# Design review: a minibinder for a Nitrospirota 2Fe-2S ferredoxin

Target, a 2Fe-2S ferredoxin from Nitrospirota: MSMPHVTFLHSQGRSGSVPRNTTLLDAAKELGFPLNHDCGGNASCTTCRVEVQSGGEHLSEIDFEEQDLLDREALSEPWHRLGCQAKVLGDVIVKVPETKWAAPTTEKSEAQGVDIR

Starting binder, 92 residues: SDPELRELYRTARAFMRNPELADEAEKIVERMLRKFKGDQKIYLFVQQFKSVIKLAKKVLENPKNGKYRRKFRRRLRIFRRLFERFLREQQQ

Modelled complex:
């Protein structure tokens, strides 16, 4: 069974294959793309928000808590998902808003930029 | 035009008038999610419909919980706007 391919559309974006049921946040970590996650992935903030471009049917179903947080933050468009909650079940392309990209830097990472494989 | 889309629209309108139809609406929504897996725009809209149905069920199961009622009213208002936009886009 082939692993899902995830693409993060961003000026420093990445793509690659990850195991099924990997969250978009964890997929970003595995691919070296520093997706912001101020609340540590507990669905209590929207800093890990992504916008689904294609393959939305390949993400786990949005649940009540995720949808309610997005609604409270006026982010109710159908393509919004929290990267810490959405699990990858198949190929998907998501856009990361430029204002939500975090670069938790070490000196080496900052100097080298993002490695796309 | 598409009979499945017409059923979806009727179901959404009926549910918005009477959220007690949540169980019936859910059955139709689950079928629509399967049918429209290849059409992301329709699929994402149907997911939005499912989310408001699930919240309606929480309100019905927890009638004393005003927090669920307030969340449902907000989600329903949002869903109504999303539905009206979806209709315009599908007809144009």
């Amino acid at each position: 069974m082939s692993m899902p391919h995830v693409t993060f559309l961003h000026s420093q974006g990445r793509s690659g294959s990850v195991p099924r049921n990997t969250t978009l946040l964890d997929a970003a970590k595995e691919l070296g793309f520093p997706l912001n996650h101020d609340c540590g992935g507990n669905a209590s903030c929207t800093t890990c928000r992504v916008e689904v471009q294609s393959g939305g049917e390949h993400l786990s179903e949005i649940d009540f808590e995720e949808q309610d947080l997005l609604d409270r933050e006026a982010l109710s468009e159908p393509w919004h998902r929290l990267g810490c909650q959405a699990k990858v079940l198949g190929d998907v392309i998501v856009k990361v808003p430029e204002t939500k990209w975090a670069a938790p830097t070490t000196e080496k990472s900052e100097a080298q930029g993002v490695d796309i494989r | 035009s598409d009979p499945e889309l017409r059923e979806l629209y009727r179901t959404a309108r009926a549910f918005m008038r009477n959220p007690e139809l949540a169980d019936e609406a859910e059955k139709i929504v689950e079928r629509m999610l399967r049918k429209f897996k290849g059409d992301q725009k329709i699929y994402l809209f149907v997911q939005q419909f499912k989310s408001v149905i699930k919240l309606a069920k929480k309100v019905l199961e927890n009638p004393k919980n005003g927090k669920y009622r307030r969340k449902f009213r907000r989600r329903l208002r949002i869903f109504r706007r999303l539905f009206e936009r979806f209709l315009r886009e599908q007809q144009q």

The site on the target included an acidic helical stretch bearing F64, E65, Q67, D68, D71 and R72, flanked by loops carrying G56, E57, E61, I62 and S76 through W79, with V52 on a strand. The binder faced it mainly with helices 3 and 4. All structures were predicted, and every effect on binding is a computational judgment of the modelled interface, not a measurement. Each step edited the best binder so far, called the parent.

Step 1. Q48S was predicted to stabilize the complex and was carried forward. On helix 3, serine lay against target P78 as glutamine had, while binder R74 came near the like-charged target R72. A small side chain may fit more easily beside the proline, but the contacts did not explain the gain.

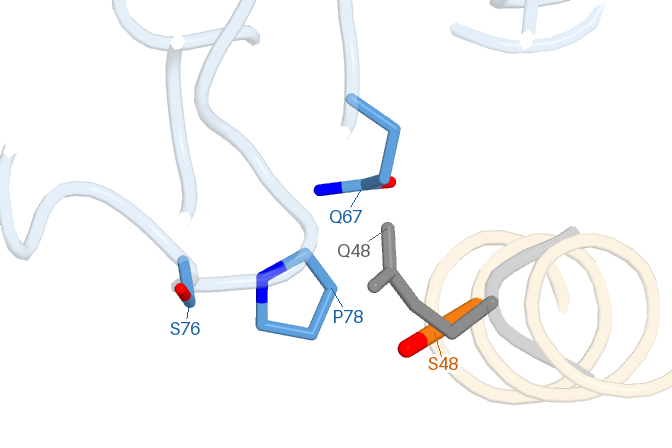
Q48S with target Q67, S76 and P78; in close-ups the old side chain is gray, the new one orange and target residues blue. These views use one predicted model apiece and draw its polar contacts as dashes; only those that persist from model to model count as bonds in the text.

Step 2. With L44W, computed binding went down, so the parent stayed. The larger ring on helix 3 kept leucine's contacts with target P78 and W79 and reached V52. Binder S51 gained a hydrogen bond to target Q67, but binder Q40 lost contact with target S54 and its hydrogen bonds to the G55 and G56 backbone. In this parent, the added bulk may have unseated its neighbor.

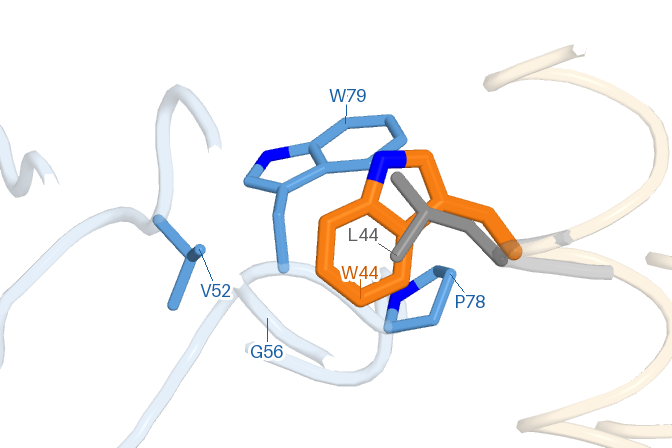
L44W with target V52, G56, P78 and W79, the old binder laid onto the new pose.

Step 3. K58A/K71M was favored by the calculation and became the parent. Alanine on helix 3 settled against target F64, where lysine had held no steady contact. Methionine on helix 4 still touched target F64 and D68, giving up the salt bridge to D68. Nonpolar neighbors plausibly suited the phenylalanine, though neither edit was tested alone.

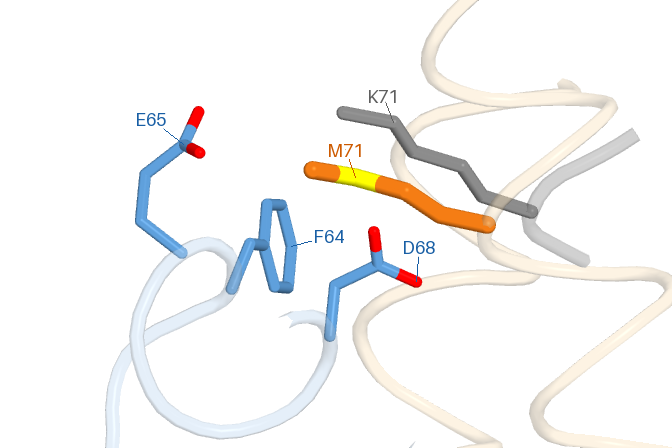
K71M with target F64, E65 and D68.

Step 4. L55E was predicted to be deleterious and was dropped. This helix 3 position still touched target F64, but now placed a negative charge near target D71. Repulsion, along with poorer nonpolar cover for the ring, was the likely cost.

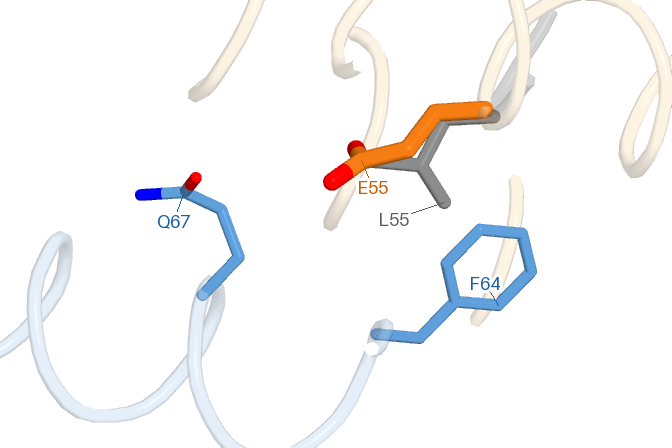
L55E with target F64 and Q67.

Step 5. D39N/L44W was expected to hurt and was not kept. Loop position 39 made no steady contact either way, and tryptophan reached only what leucine already touched in this parent: target V52, P78 and W79. Binder M71 gained target E65, but binder Q40 and Y43 lost contacts at target S54 and G56, echoing step 2.

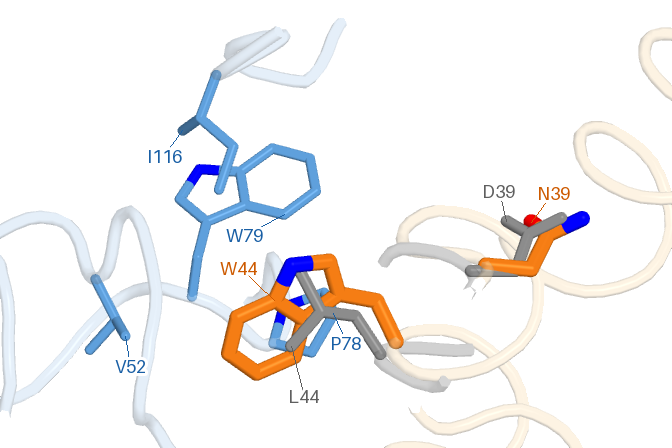
D39N/L44W with target V52, P78, W79 and I116, the old binder laid onto the new pose.

Step 6. Q47L was predicted to be neutral, leaving the parent in place. Both side chains on helix 3 only grazed target G56, so leucine probably had little surface to bury. Binder Y43 lost its contact with that glycine at no evident cost.

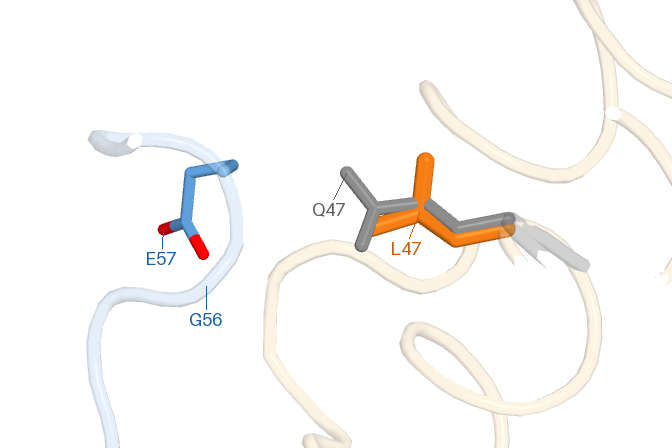
Q47L with target G56 and E57.

Step 7. The calculation disfavored L82Y, and it was discarded. Tyrosine on helix 4 met target P78 just as leucine had, while binder R75 lost a hydrogen bond to target Q67. The ring may have disturbed the helix's seating without adding a partner.

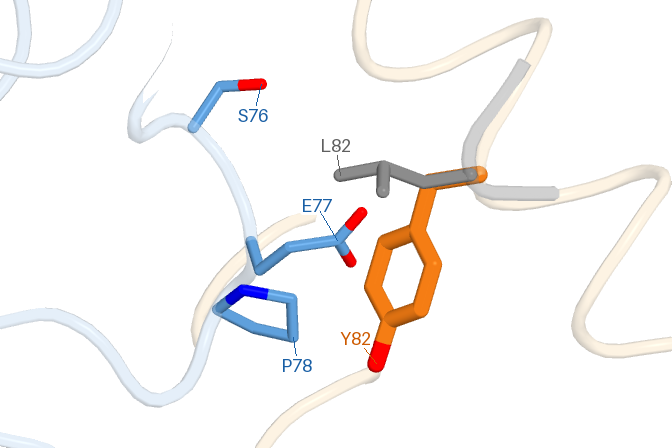
L82Y with target S76, E77 and P78.

Step 8. Y43W/L44W/S51R/L82Q raised computed binding and gave the new parent. On helix 3, W43 kept tyrosine's contacts with target G56 and E57, and W44 added G56 to target V52, P78 and W79. R51 exchanged serine's hydrogen bond to target Q67 for packing against I62 and P78 and a hydrogen bond to the P78 backbone. Q82 left target P78 and bonded to the S76 backbone.

Binder Q40 again lost its hold on target S54 and G56, and binder K54 lost packing against target E61. The new backbone bonds may have offset this, but no edit could be credited alone. L44W, disfavored earlier, evidently could belong to a favored combination.

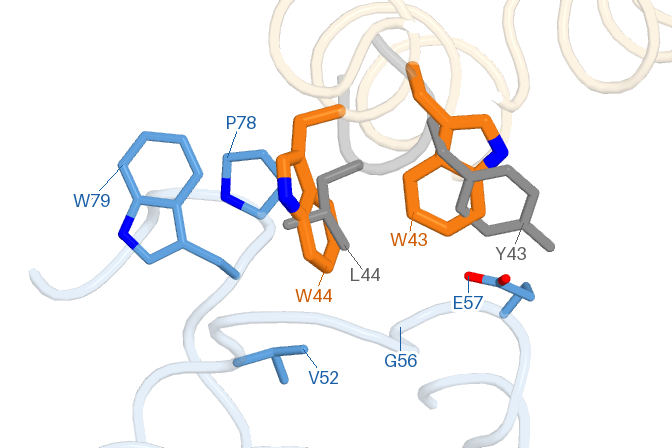
Y43W/L44W with target V52, G56, E57, P78 and W79.

Step 9. K54R left computed binding about level and was not adopted. Arginine on helix 3 preserved the salt bridge to target E61 and the contact with F64, adding packing on E61 and a hydrogen bond to the I62 backbone. Either long, positive side chain seemed sufficient.

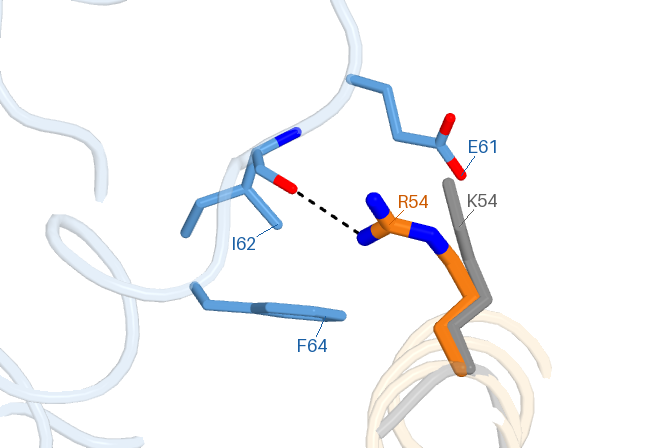
K54R with target E61, I62 and F64.

Step 10. R74V/R85H was expected neither to help nor to hurt, and the parent stood. The helix 4 salt bridges to target D68 and E77 disappeared, valine only brushed target D71, and binder M71 slipped off target F64 and E65. Those bridges may have contributed little, or relief from the repulsion between binder R74 and target R72 may have balanced the losses.

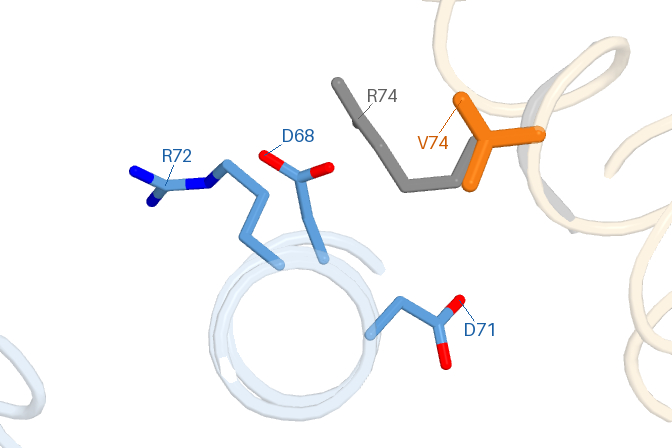
R74V with target D68, D71 and R72.

Step 11. R51E/L55F/K67Y/M71T was predicted to destabilize the complex severely and was rejected. E51 kept target I62 but lost P78 and its backbone bond, while F55 touched target Q67 as well as F64. On helix 4, Y67 gave up the salt bridge to target E65, and T71 retained only target D68. Adding an acid to an acidic site and uncovering part of F64 were plausible causes, which this step could not separate.

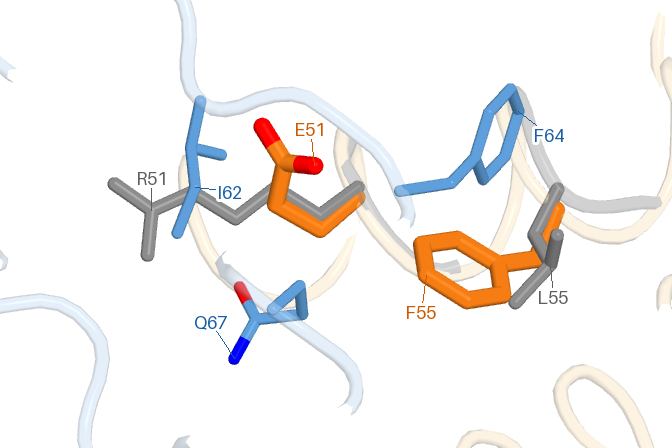
R51E/L55F with target I62, F64 and Q67, the old binder laid onto the new pose.

Step 12. With W43F/M71F/R75Q/I78M, computed binding fell sharply, and the parent was retained. F43 lost target G56 and scarcely reached E57, whereas F71 kept methionine's partners. On helix 4, Q75 forfeited arginine's salt bridge to target D71 and its hydrogen bond to the S76 backbone, and M78 kept target S76 but lost D71. Loosening both helices at once may explain the size of the drop.

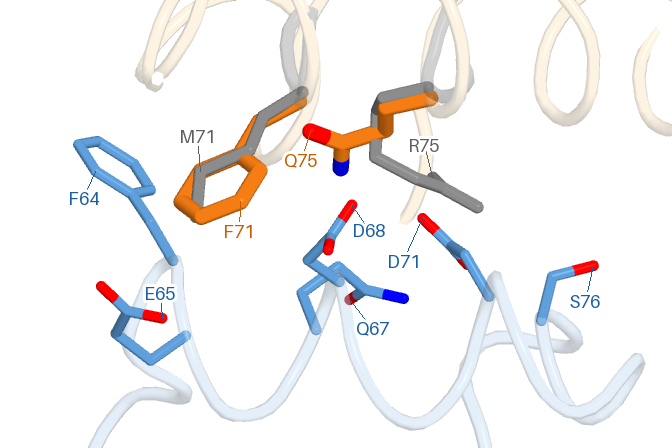
M71F/R75Q with target F64, E65, Q67, D68, D71 and S76.

Step 13. S48D/A58M/M71L/R74K was disfavored by the calculation and set aside. D48 and M58 still met target P78 and F64, respectively. L71 lost target F64 and E65, while K74 kept the bridge to target D68 but left D71 and R72. Similar packing losses were tolerated in step 10, so the added acid or the bulk at 58 may have mattered.

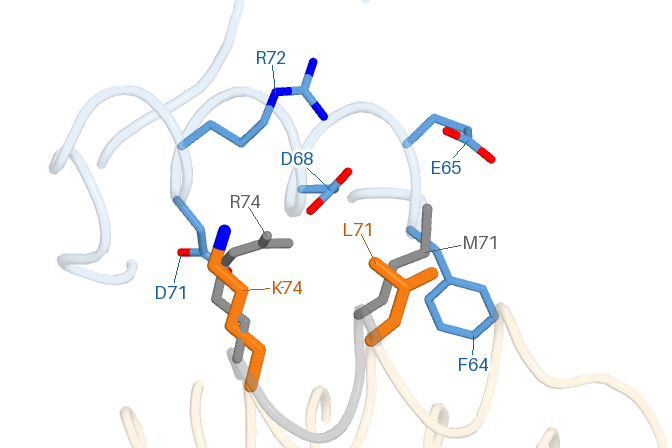
M71L/R74K with target F64, E65, D68, D71 and R72.

Step 14. K37N/K67M made no appreciable difference to computed binding and was not carried forward. Loop position 37 remained at the fringe of target E57. Methionine at 67 lost the salt bridge to target E65, suggesting that this pairing was dispensable.

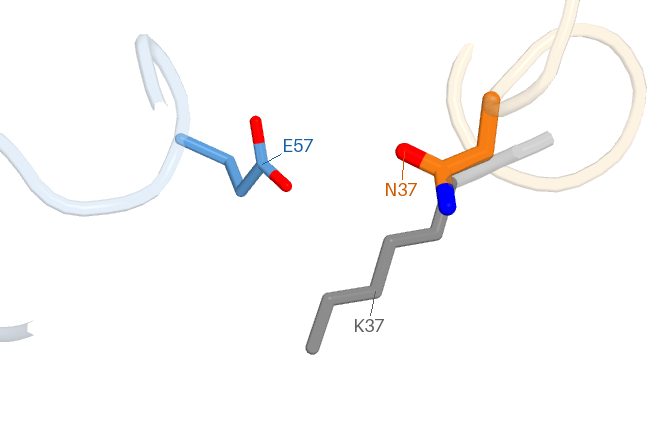
K37N with target E57.

Step 15. L55I was predicted to be neutral, so leucine stayed. Isoleucine also rested on target F64, although binder M71 lost target E65. Set beside step 4, this suggested that nonpolar character mattered more at 55 than exact branching.

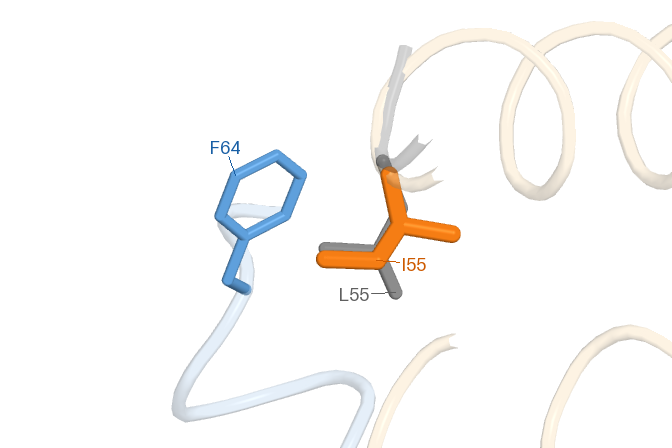
L55I with target F64.

Step 16. W43R/W44Y/K67Y/R74Q was expected to hurt greatly and was abandoned. The binder adopted a different pose. R43 had no steady partner, Y44 moved to target R72, Y67 to target V52 and G56, and Q74 to target E61. Removing both tryptophans may have released helix 3, though the other edits could have contributed.

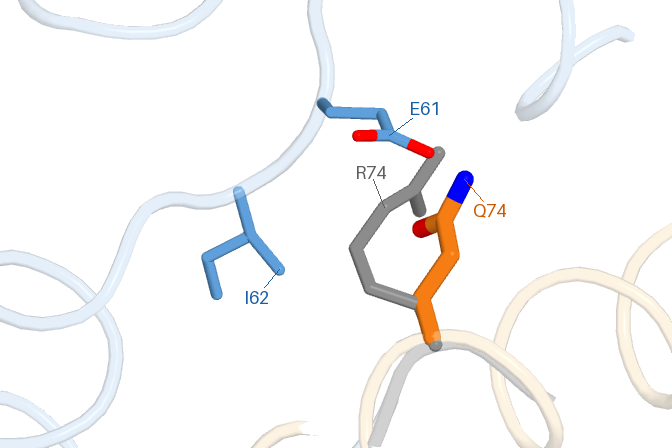
R74Q with target E61 and I62, the old binder laid onto the new pose.

Step 17. R34E/K37R/Y68L/L76R was neither favored nor disfavored by the calculation, and the parent remained. Positions 34 on helix 2 and 76 on helix 4 had no steady target contact, and R37 only skimmed target E57. Leucine at 68 took over tyrosine's contact with target F64, so an aromatic ring appeared unnecessary there.

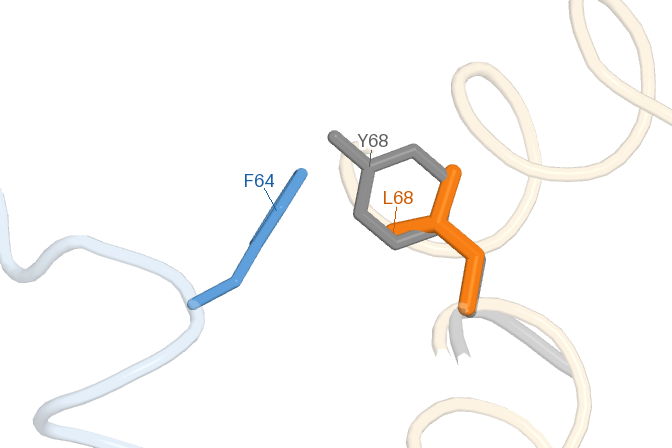
Y68L with target F64.

Step 18. W44Q was predicted to destabilize the complex and was dropped. Glutamine kept target P78 and W79 but no longer reached V52 or G56. In this parent, the broad indole ring apparently spanned the patch better than a smaller polar group.

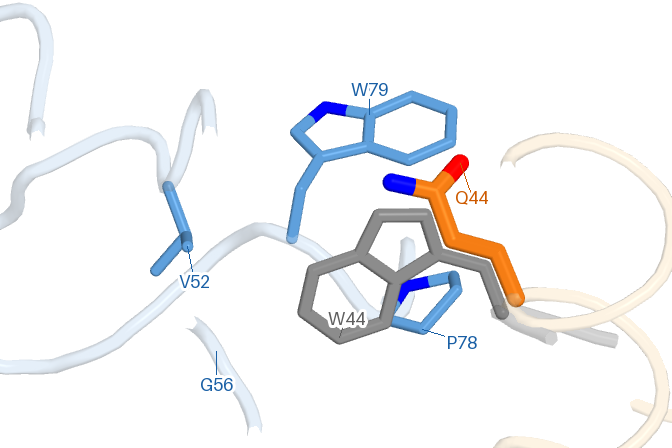
W44Q with target V52, G56, P78 and W79.

The best design came from step 8 and carried Y43W/L44W/Q48S/S51R/K58A/K71M/L82Q. Its computed binding was far above that of the start, and its interface was predicted with confidence.

Final binder: SDPELRELYRTARAFMRNPELADEAEKIVERMLRKFKGDQKIWWFVQSFKRVIKLAKAVLENPKNGKYRRMFRRRLRIFRRQFERFLREQQQ

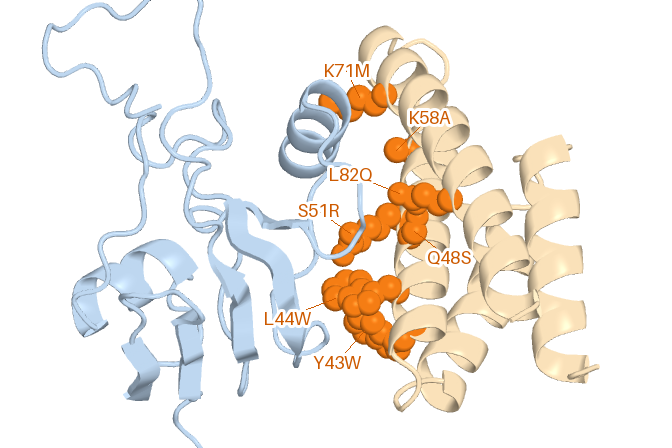
The final complex, with the target pale blue, the binder pale orange and side chains that differ from the start as orange spheres.

For this target, the predictions favored nonpolar cover on two patches. Around target F64, they favored leucine or isoleucine at binder 55, tyrosine or leucine at 68, and A58 together with M71. Across target V52, G56, P78 and W79, they favored W44 when accompanied by W43, R51 and Q82, the last two bonding to the target backbone. Serine was preferred to glutamine at 48.

Positive side chains matched the target's acids: binder K50 and either lysine or arginine at 54 met target E61, and binder R75 met target D71, although the value of K50 and R75 was never isolated. The salt bridges from binder 67, 74 and 85 appeared replaceable. The predictions argued against glutamate at 55, tyrosine at 82, glutamine in place of W44, and L44W without its companion edits. Acids at 48 and 51 also warrant caution, though they appeared only within disfavored combinations.